Scientist: The target is Cupin from Capnocytophaga: MMTASMLKDVTYKDDKPNVEVILETEFTKEVRIAFKEGQIMKRHKAPRAIVVQVLEGKINFEVGETIYQLNKGDFITLKATIVHELKALENSVVRLSLSKYETQEIEKSKK

The starting nanobody, numbered sequentially like the target, is: EVQLVESGGGLVQPGGSLRLSCAASGFDVDLYDMSWVRQAPGKGLEWVSYIRWLTGEKNYADSVKGRFTISRDNSKNTLYLQMNSLRAEDTASYYCARINSNTGRAEVWGQGTLVTVSS

In silico complex, binder last:
């Protein structure tokens, strides 16, 4: 059994969002992304499907030409490899939850 | 079993190019920070390059910046090091490594591939 906190001992970087793996198990990587107001997590794509949740602050989440404004408590989910960008509209703490083994079930079921 | 296997080393003249490969098995290369490290004959380990798993951010030692490029191909589960404008001082055994998310230290190593830059 392991415990961890996204909101305890949060640290920020001056030049870019602070990205840290807070908890890793055999099935999940739980990532904290800490933003100062105005910081951008530039266009990127995750290797697996993700759920992104704003724990504090406010985020513009850009996918293609669409911007989703996420407030505290809001979630967004993306399939793997979808290019996205995050911009913090105020100091923010974001949880990114990634399942490590999502594709294994698909491979097994396609026999 | 978690395994890394390097290949692509060899003898090359100064100014030449080589592409090193690091085939991974037992884990997905795009889920871990990955690094290239080298060891010149009779010397200690020198960090060369690093790619972050989530953002794809790439970093290089000053000695190779502008000449070497780290990349990965997730469909082949393989890490690469493109080495251009090679110099005699690049002669080393080159290792790929998987970086532990918690400690920031290399936790899985390959056995290395030798690069010799000589006329």
């Amino acid at each position: 059994m392991m415990t961890a906190s996204m909101l305890k001992d949060v640290t920020y970087k001056d030049d870019k969002p602070n990205v840290e793996v807070i908890l890793e198990t055999e099935f999940t990587k739980e990532v904290r992304i800490a933003f100062k107001e105005g910081q951008i997590m530039k266009r990127h794509k995750a290797p697996r499907a993700i759920v992104v949740q704003v724990l504090e602050g406010k985020i513009n989440f850009e996918v293609g030409e669409t911007i989703y404004q996420l407030n505290k408590g809001d979630f967004i989910t993306l399939k793997a490899t979808i290019v996205h960008e995050l911009k913090a509209l105020e100091n923010s703490v974001v949880r990114l939850s990634l399942s490590k083994y999502e594709t294994q079930e698909i491979e097994k079921s396609k026999k | 079993e978690v395994q890394l296997v390097e290949s692509g080393g060899g003898l090359v003249q100064p100014g030449g190019s080589l592409r090193l490969s690091c085939a991974a098995s037992g884990f997905d290369v795009d889920l871990y920070d990955m690094s290239w490290v080298r060891q010149a004959p009779g010397k200690g380990l020198e960090w060369v390059s690093y790619i972050r798993w989530l953002t794809g951010e790439k970093n290089y030692a000053d000695s190779v910046k502008g000449r070497f490029t780290i990349s990965r191909d997730n469909s082949k589960n393989t890490l690469y090091l493109q080495m251009n404008s090679l110099r005699a001082e690049d002669t080393a055994s080159y290792y790929c490594a998987r970086i532990n998310s918690n400690t920031g230290r290399a936790e899985v190593w390959g056995q290395g591939t030798l690069v010799t830059v000589s006329s």

Colleague: All structures and binding outcomes here come from computation, not measurement.

Scientist: What do the nanobody mutations p.Asp28Trp, p.Thr55Tyr, p.Glu57Ser and p.Ser101Lys do together?

Colleague: Predicted affinity falls sharply, so the start remains the baseline. The variant has no reliable pose. It gives up salt bridges from Asp28 to target Arg48 and from Glu57 to target Lys16, and Lys101 might repel target Lys29, but no single cause stands out.

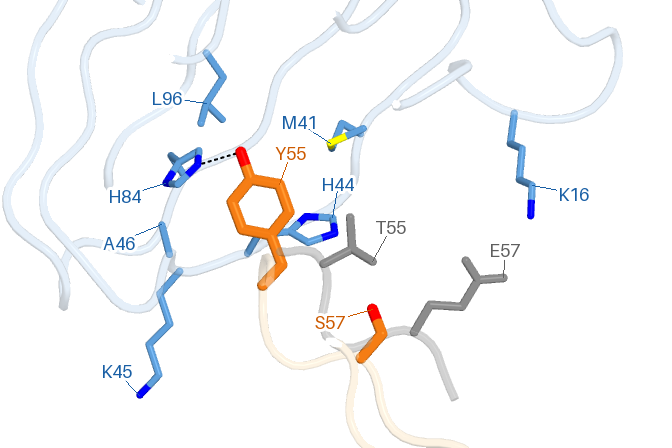
Mutations p.Thr55Tyr and p.Glu57Ser near target Lys16, Met41 and His44, with old side chains gray, new ones orange and target residues blue. Throughout, dashed lines are the polar contacts of just the one model drawn; the discussion ignores those that don't recur across predictions.

Scientist: How about p.Leu31Arg with p.Tyr32Phe in CDR1?

Colleague: They are predicted to be very damaging and are dropped. Leu31 lies against target Pro47, Arg48 and Leu98, while Tyr32 only grazes the target. The new placement is uncertain, but arginine plausibly suits this partly greasy, positively charged patch poorly.

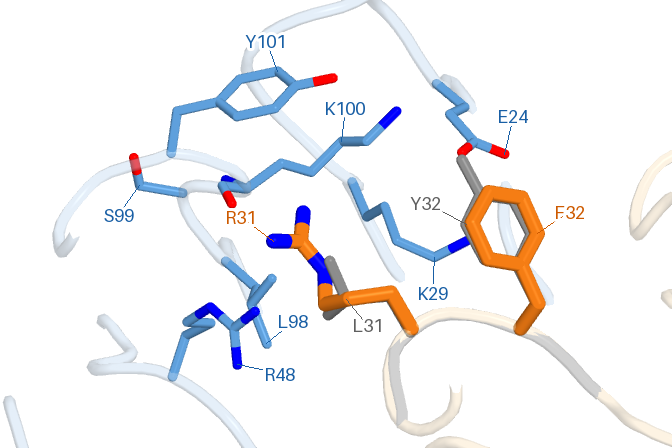
Mutations p.Leu31Arg and p.Tyr32Phe, overlaid on the baseline pose, near target Glu24, Lys29, Arg48 and Leu98.

Scientist: And p.Asp28Gly with p.Glu57Trp?

Colleague: Predicted binding is improved, making this the baseline. Both salt bridges go, but Trp57 in CDR2 spreads its ring over target Met41, Lys42 and His44. Binder Tyr32, Thr55 and Asn102 gain packing, while Leu31 and Trp53 lose some. The broad aromatic contact may outweigh the exposed charge pairs, though neither mutation is isolated.

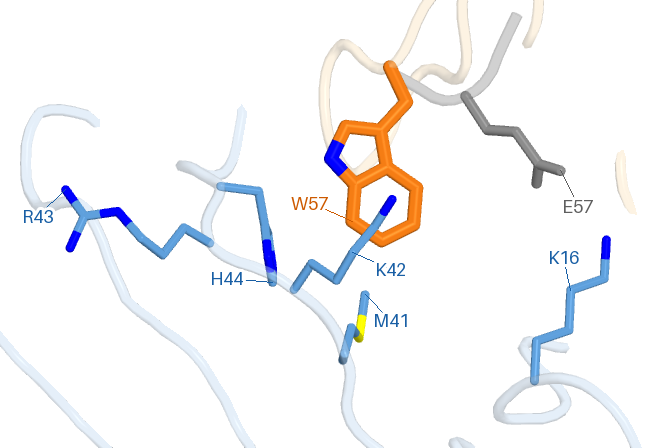
Mutation p.Glu57Trp beside target Lys16, Met41, Lys42 and His44.

Scientist: What follows from p.Tyr32Thr and p.Trp53Phe?

Colleague: Predicted affinity rises, and both are carried forward. Thr32 gives up tyrosine's hydrogen bond to target Glu24. Phe53 keeps tryptophan's contacts with target Lys29 and Leu98, trading Val31 and Pro47 for Val21. The smaller ring may sit better on these strands, but the pair shares the credit.

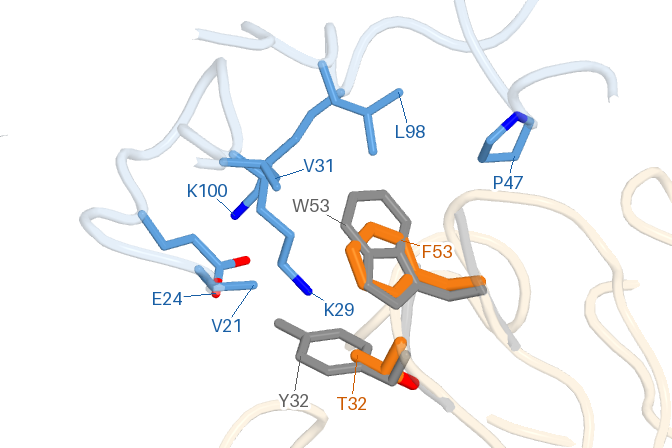
Mutations p.Trp53Phe and p.Tyr32Thr near target Val21, Glu24, Lys29 and Leu98.

Scientist: What about p.Gly28Asp with p.Ser101His?

Colleague: Predicted binding is essentially unchanged, so the baseline stays. Asp28 restores the salt bridge to target Arg48. In CDR3, Ser101 only brushes target Val21, whereas His101 rests on target Val19 and hydrogen-bonds to its backbone. The contacts don't explain why these additions bring no gain.

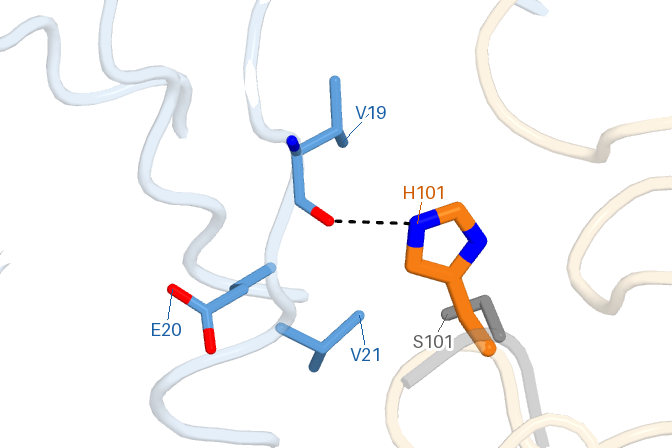
Mutation p.Ser101His beside target Val19, Glu20 and Val21.

Scientist: Suppose p.Ser101His comes with p.Trp57Tyr instead?

Colleague: The pair is predicted to be tolerated, without displacing the baseline. His101 again reaches target Val19. Tyr57 replaces tryptophan's packing on target Lys42 and His44 with a hydrogen bond to the Lys42 backbone, perhaps an even trade.

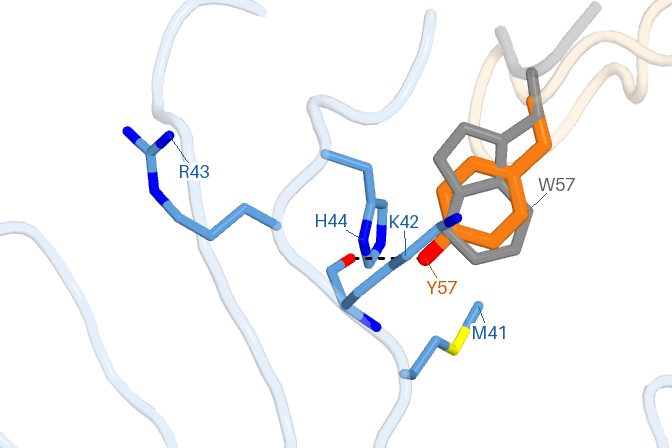
Mutation p.Trp57Tyr beside target Met41, Lys42, Arg43 and His44.

Scientist: And combining p.Gly28Asp, p.Asp30Val, p.Trp57Tyr and p.Ser101His?

Colleague: That is expected to help, and it becomes the baseline. Asp28 takes over the bridge to target Arg48 from Asp30, while Val30 keeps the contact with target Pro47, a natural partner for a nonpolar side chain. Tyr57 now both hydrogen-bonds and packs, and His101 holds target Val19. Framework Asn74 gains hydrogen bonds to target Arg48 and Glu102, though binder Leu31 leaves Arg48. Only p.Asp30Val is new, but it may depend on the others.

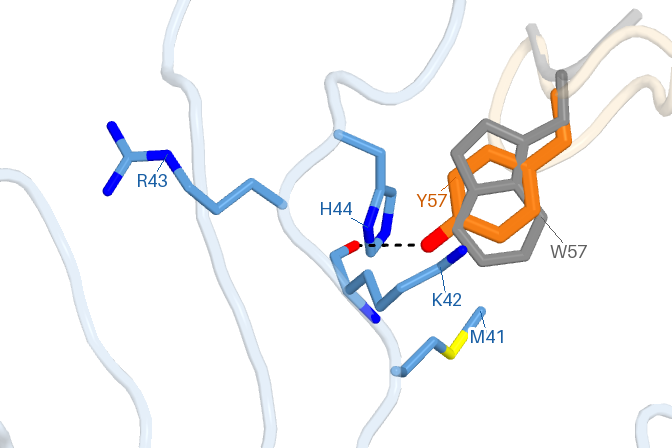
Mutation p.Trp57Tyr with target Met41, Lys42, Arg43 and His44.

Scientist: How do p.Val30Ile, p.Phe53Met, p.Thr55Ile and p.Asn102Leu fare?

Colleague: Predicted binding is greatly reduced, and the baseline holds. No dependable pose emerges. Phe53 loses its flat ring, and Thr55, against target His44, loses its hydroxyl. Asn102, which hydrogen-bonds to the backbone of target Val21, becomes nonpolar. Greasiness alone seems a poor substitute for fit.

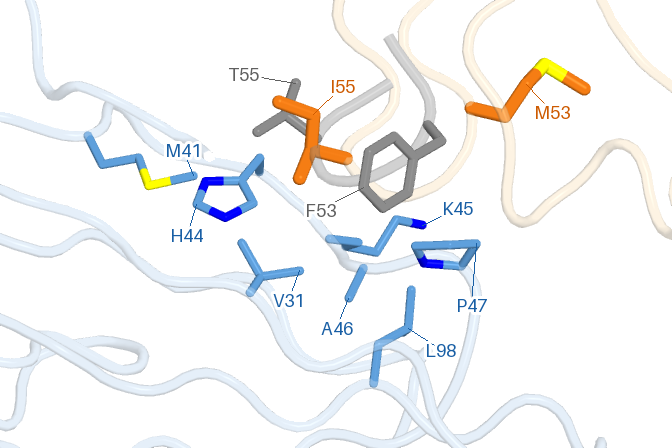
Mutations p.Thr55Ile and p.Phe53Met, overlaid on the baseline pose, near target Val31, His44, Pro47 and Leu98.

Scientist: What of p.Thr32Arg, p.Leu54Phe, p.Thr55Ser and p.Asn102Tyr?

Colleague: These are expected to hurt badly and are discarded. With the pose unresolved, I can only infer why. Arg32 brings positive charge near target Lys29, Phe54 may crowd the spot where leucine meets target Met41 and Leu96, and Asn102 loses its amide.

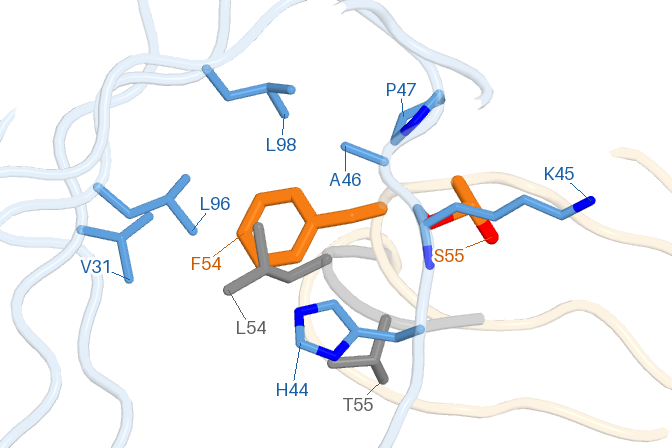
Mutations p.Leu54Phe and p.Thr55Ser near target Val31, His44, Leu96 and Leu98.

Scientist: And p.Val30Ile, p.Leu31His, p.Arg52Trp and p.Asn102Ser?

Colleague: Predicted affinity falls steeply, so none is kept. Replacing Arg52 removes a like charge near target Lys16, yet the variant cannot be placed reliably. Histidine may poorly replace Leu31 against target Leu98 and Lys100, and Ser102 may be too short to reach the target's backbone.

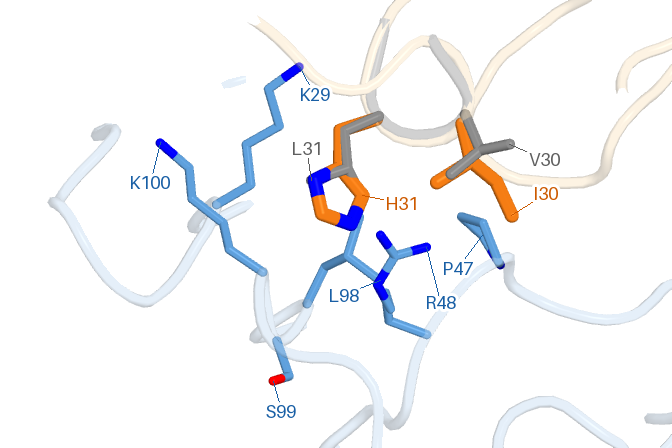
Mutations p.Leu31His and p.Val30Ile, overlaid on the baseline pose, near target Lys29, Pro47, Leu98 and Lys100.

Scientist: What happens with p.Phe53Leu and p.Tyr57His?

Colleague: Predicted binding is strongly reduced, leaving the baseline in place. Leu53 still touches target Lys29 but loses Val21 and Leu98. His57 makes no lasting contact, where tyrosine engages target Lys42 and His44. Both replacements seem too small to span their sites.

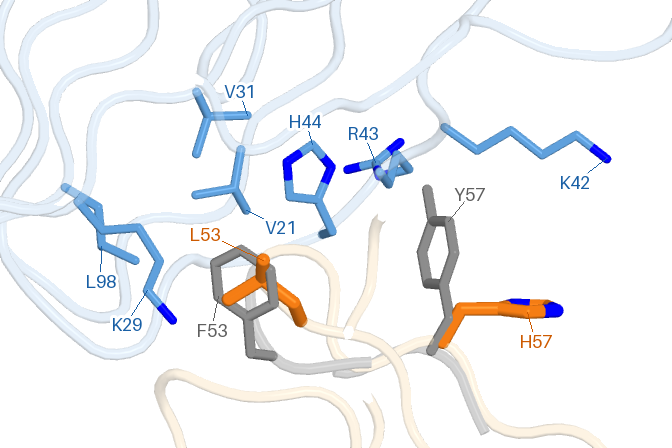
Mutations p.Phe53Leu and p.Tyr57His near target Val21, Lys29, Lys42, His44 and Leu98.

Scientist: How about p.Val30Asp, p.Arg52Asn, p.Tyr57Asp and p.His101Ala?

Colleague: The set is predicted to be severely damaging and is not adopted. Acids might seem suited to this basic surface, but no trustworthy pose results. Losing the rings of Tyr57 and His101, with their hydrogen bonds to the target's backbone, probably costs more than charge can repay.

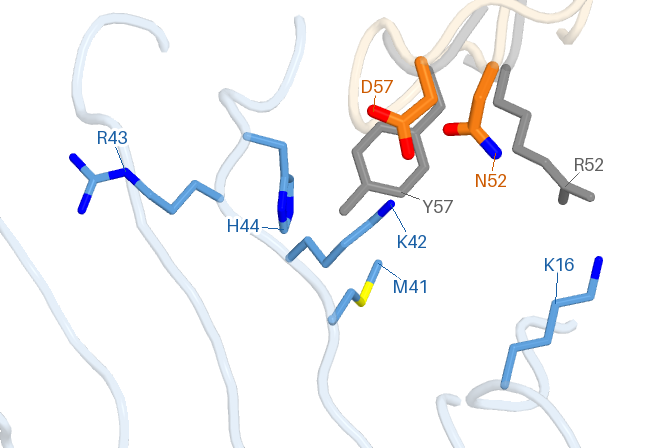
Mutations p.Tyr57Asp and p.Arg52Asn, overlaid on the baseline pose, near target Lys16, Lys42 and His44.

Scientist: And p.Leu54Lys with p.Thr55Val?

Colleague: Predicted affinity falls a long way, and the baseline stands. The pose is uncertain, but lysine would put a charge against nonpolar target Met41 and Leu96. Valine keeps threonine's shape beside target His44 while removing its hydroxyl, which may also matter.

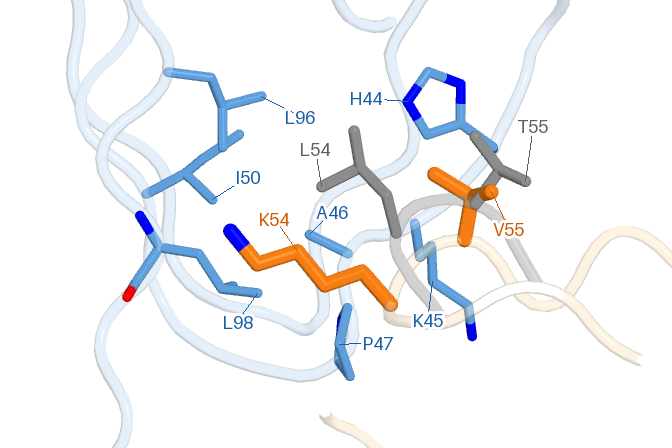
Mutations p.Leu54Lys and p.Thr55Val, overlaid on the baseline pose, near target His44, Pro47, Leu96 and Leu98.

Scientist: What do p.Asp28Ser, p.Leu31Tyr, p.Thr32Asp and p.Asn102Tyr give?

Colleague: They are expected to hurt considerably and are left behind. Ser28 cannot form the salt bridge to target Arg48, and tyrosines may be too bulky where Leu31 and Asn102 lie close to the target's backbone. Without a credible pose, that remains conjecture.

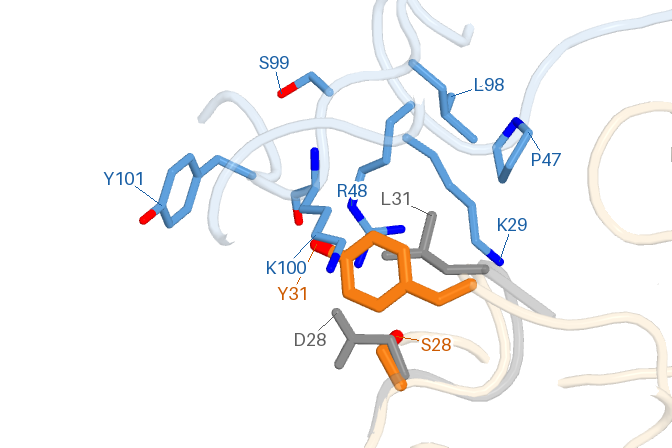
Mutations p.Leu31Tyr and p.Asp28Ser, overlaid on the baseline pose, near target Lys29, Arg48, Leu98 and Lys100.

Scientist: What if p.Thr32Tyr and p.His101Ser restore those starting residues?

Colleague: Predicted binding is much reduced, so the baseline is retained. Both residues hydrogen-bond to target Glu24, and Ser101 also to target Lys29. However, the grip on target Val19 goes, as do binder Asn74's hydrogen bonds and Asn102's packing on target Val21. Engaging Glu24 may shift the nanobody away from better contacts.

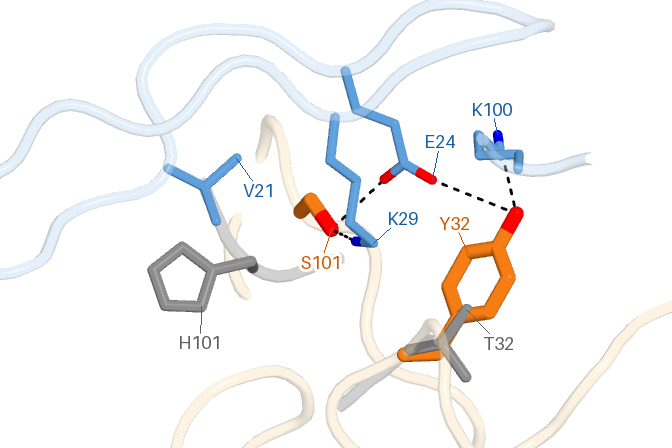
Mutations p.His101Ser and p.Thr32Tyr, with the old binder overlaid on the new pose, near target Val21, Glu24 and Lys29.

Scientist: And p.Leu31Arg with p.Tyr57Arg?

Colleague: Predicted affinity falls heavily, and both are dropped. No convincing pose forms. The arginines replace packing side chains beside target Lys100 and Lys42 respectively, so repulsion is a plausible cause.

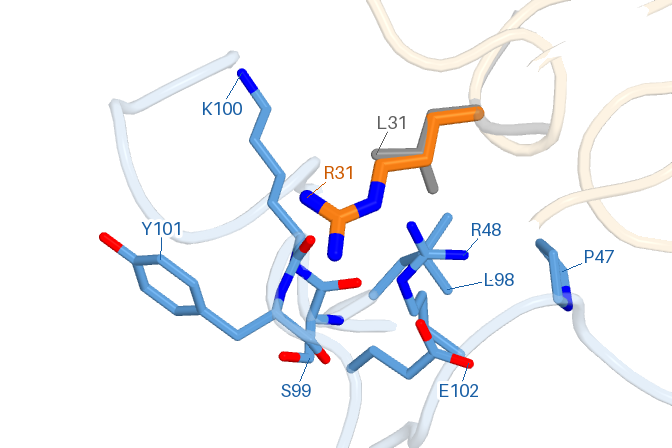
Mutation p.Leu31Arg, overlaid on the baseline pose, near target Arg48, Leu98 and Lys100.

Scientist: Which design is best overall?

Colleague: The baseline from the seventh trial, with a confidently modelled interface and far better predicted binding than the start. It carries p.Asp30Val, p.Tyr32Thr, p.Trp53Phe, p.Glu57Tyr and p.Ser101His: EVQLVESGGGLVQPGGSLRLSCAASGFDVVLTDMSWVRQAPGKGLEWVSYIRFLTGYKNYADSVKGRFTISRDNSKNTLYLQMNSLRAEDTASYYCARINHNTGRAEVWGQGTLVTVSS

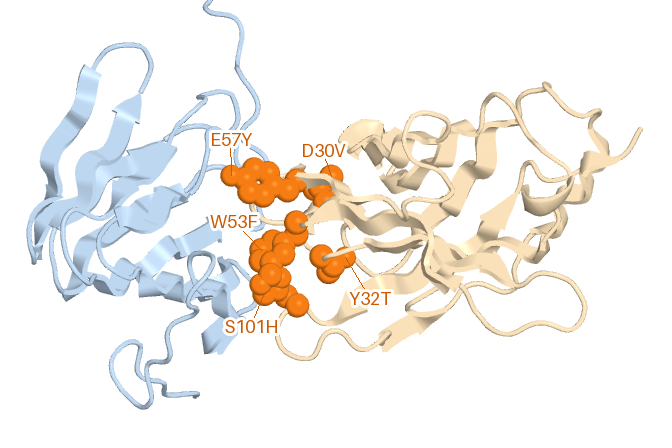
The final complex, with target pale blue, binder pale orange and side chains differing from the start as orange spheres.

Scientist: What does this target want from a binder?

Colleague: The predictions favor a well-fitted nonpolar core: binder Leu31 and Phe53 on target Leu98, Leu54 on target Met41 and Leu96, and Val30 on target Pro47. Position 57 suits a large aromatic against target Lys42 and His44, with Thr55 alongside. Binder Tyr57, His101 and Asn102 hydrogen-bond to the backbone of target Lys42, Val19 and Val21 respectively. Binder Asp28 and Asn74 engage target Arg48, although the salt bridge is no guarantee of a gain.

Since mutations come in groups, individual preferences are inferred. The predictions argue against positive charge at binder positions 31, 54 and 57, shrinking Phe53 or Tyr57, replacing Asn102, and trading the contact with target Val19 for hydrogen bonds to target Glu24.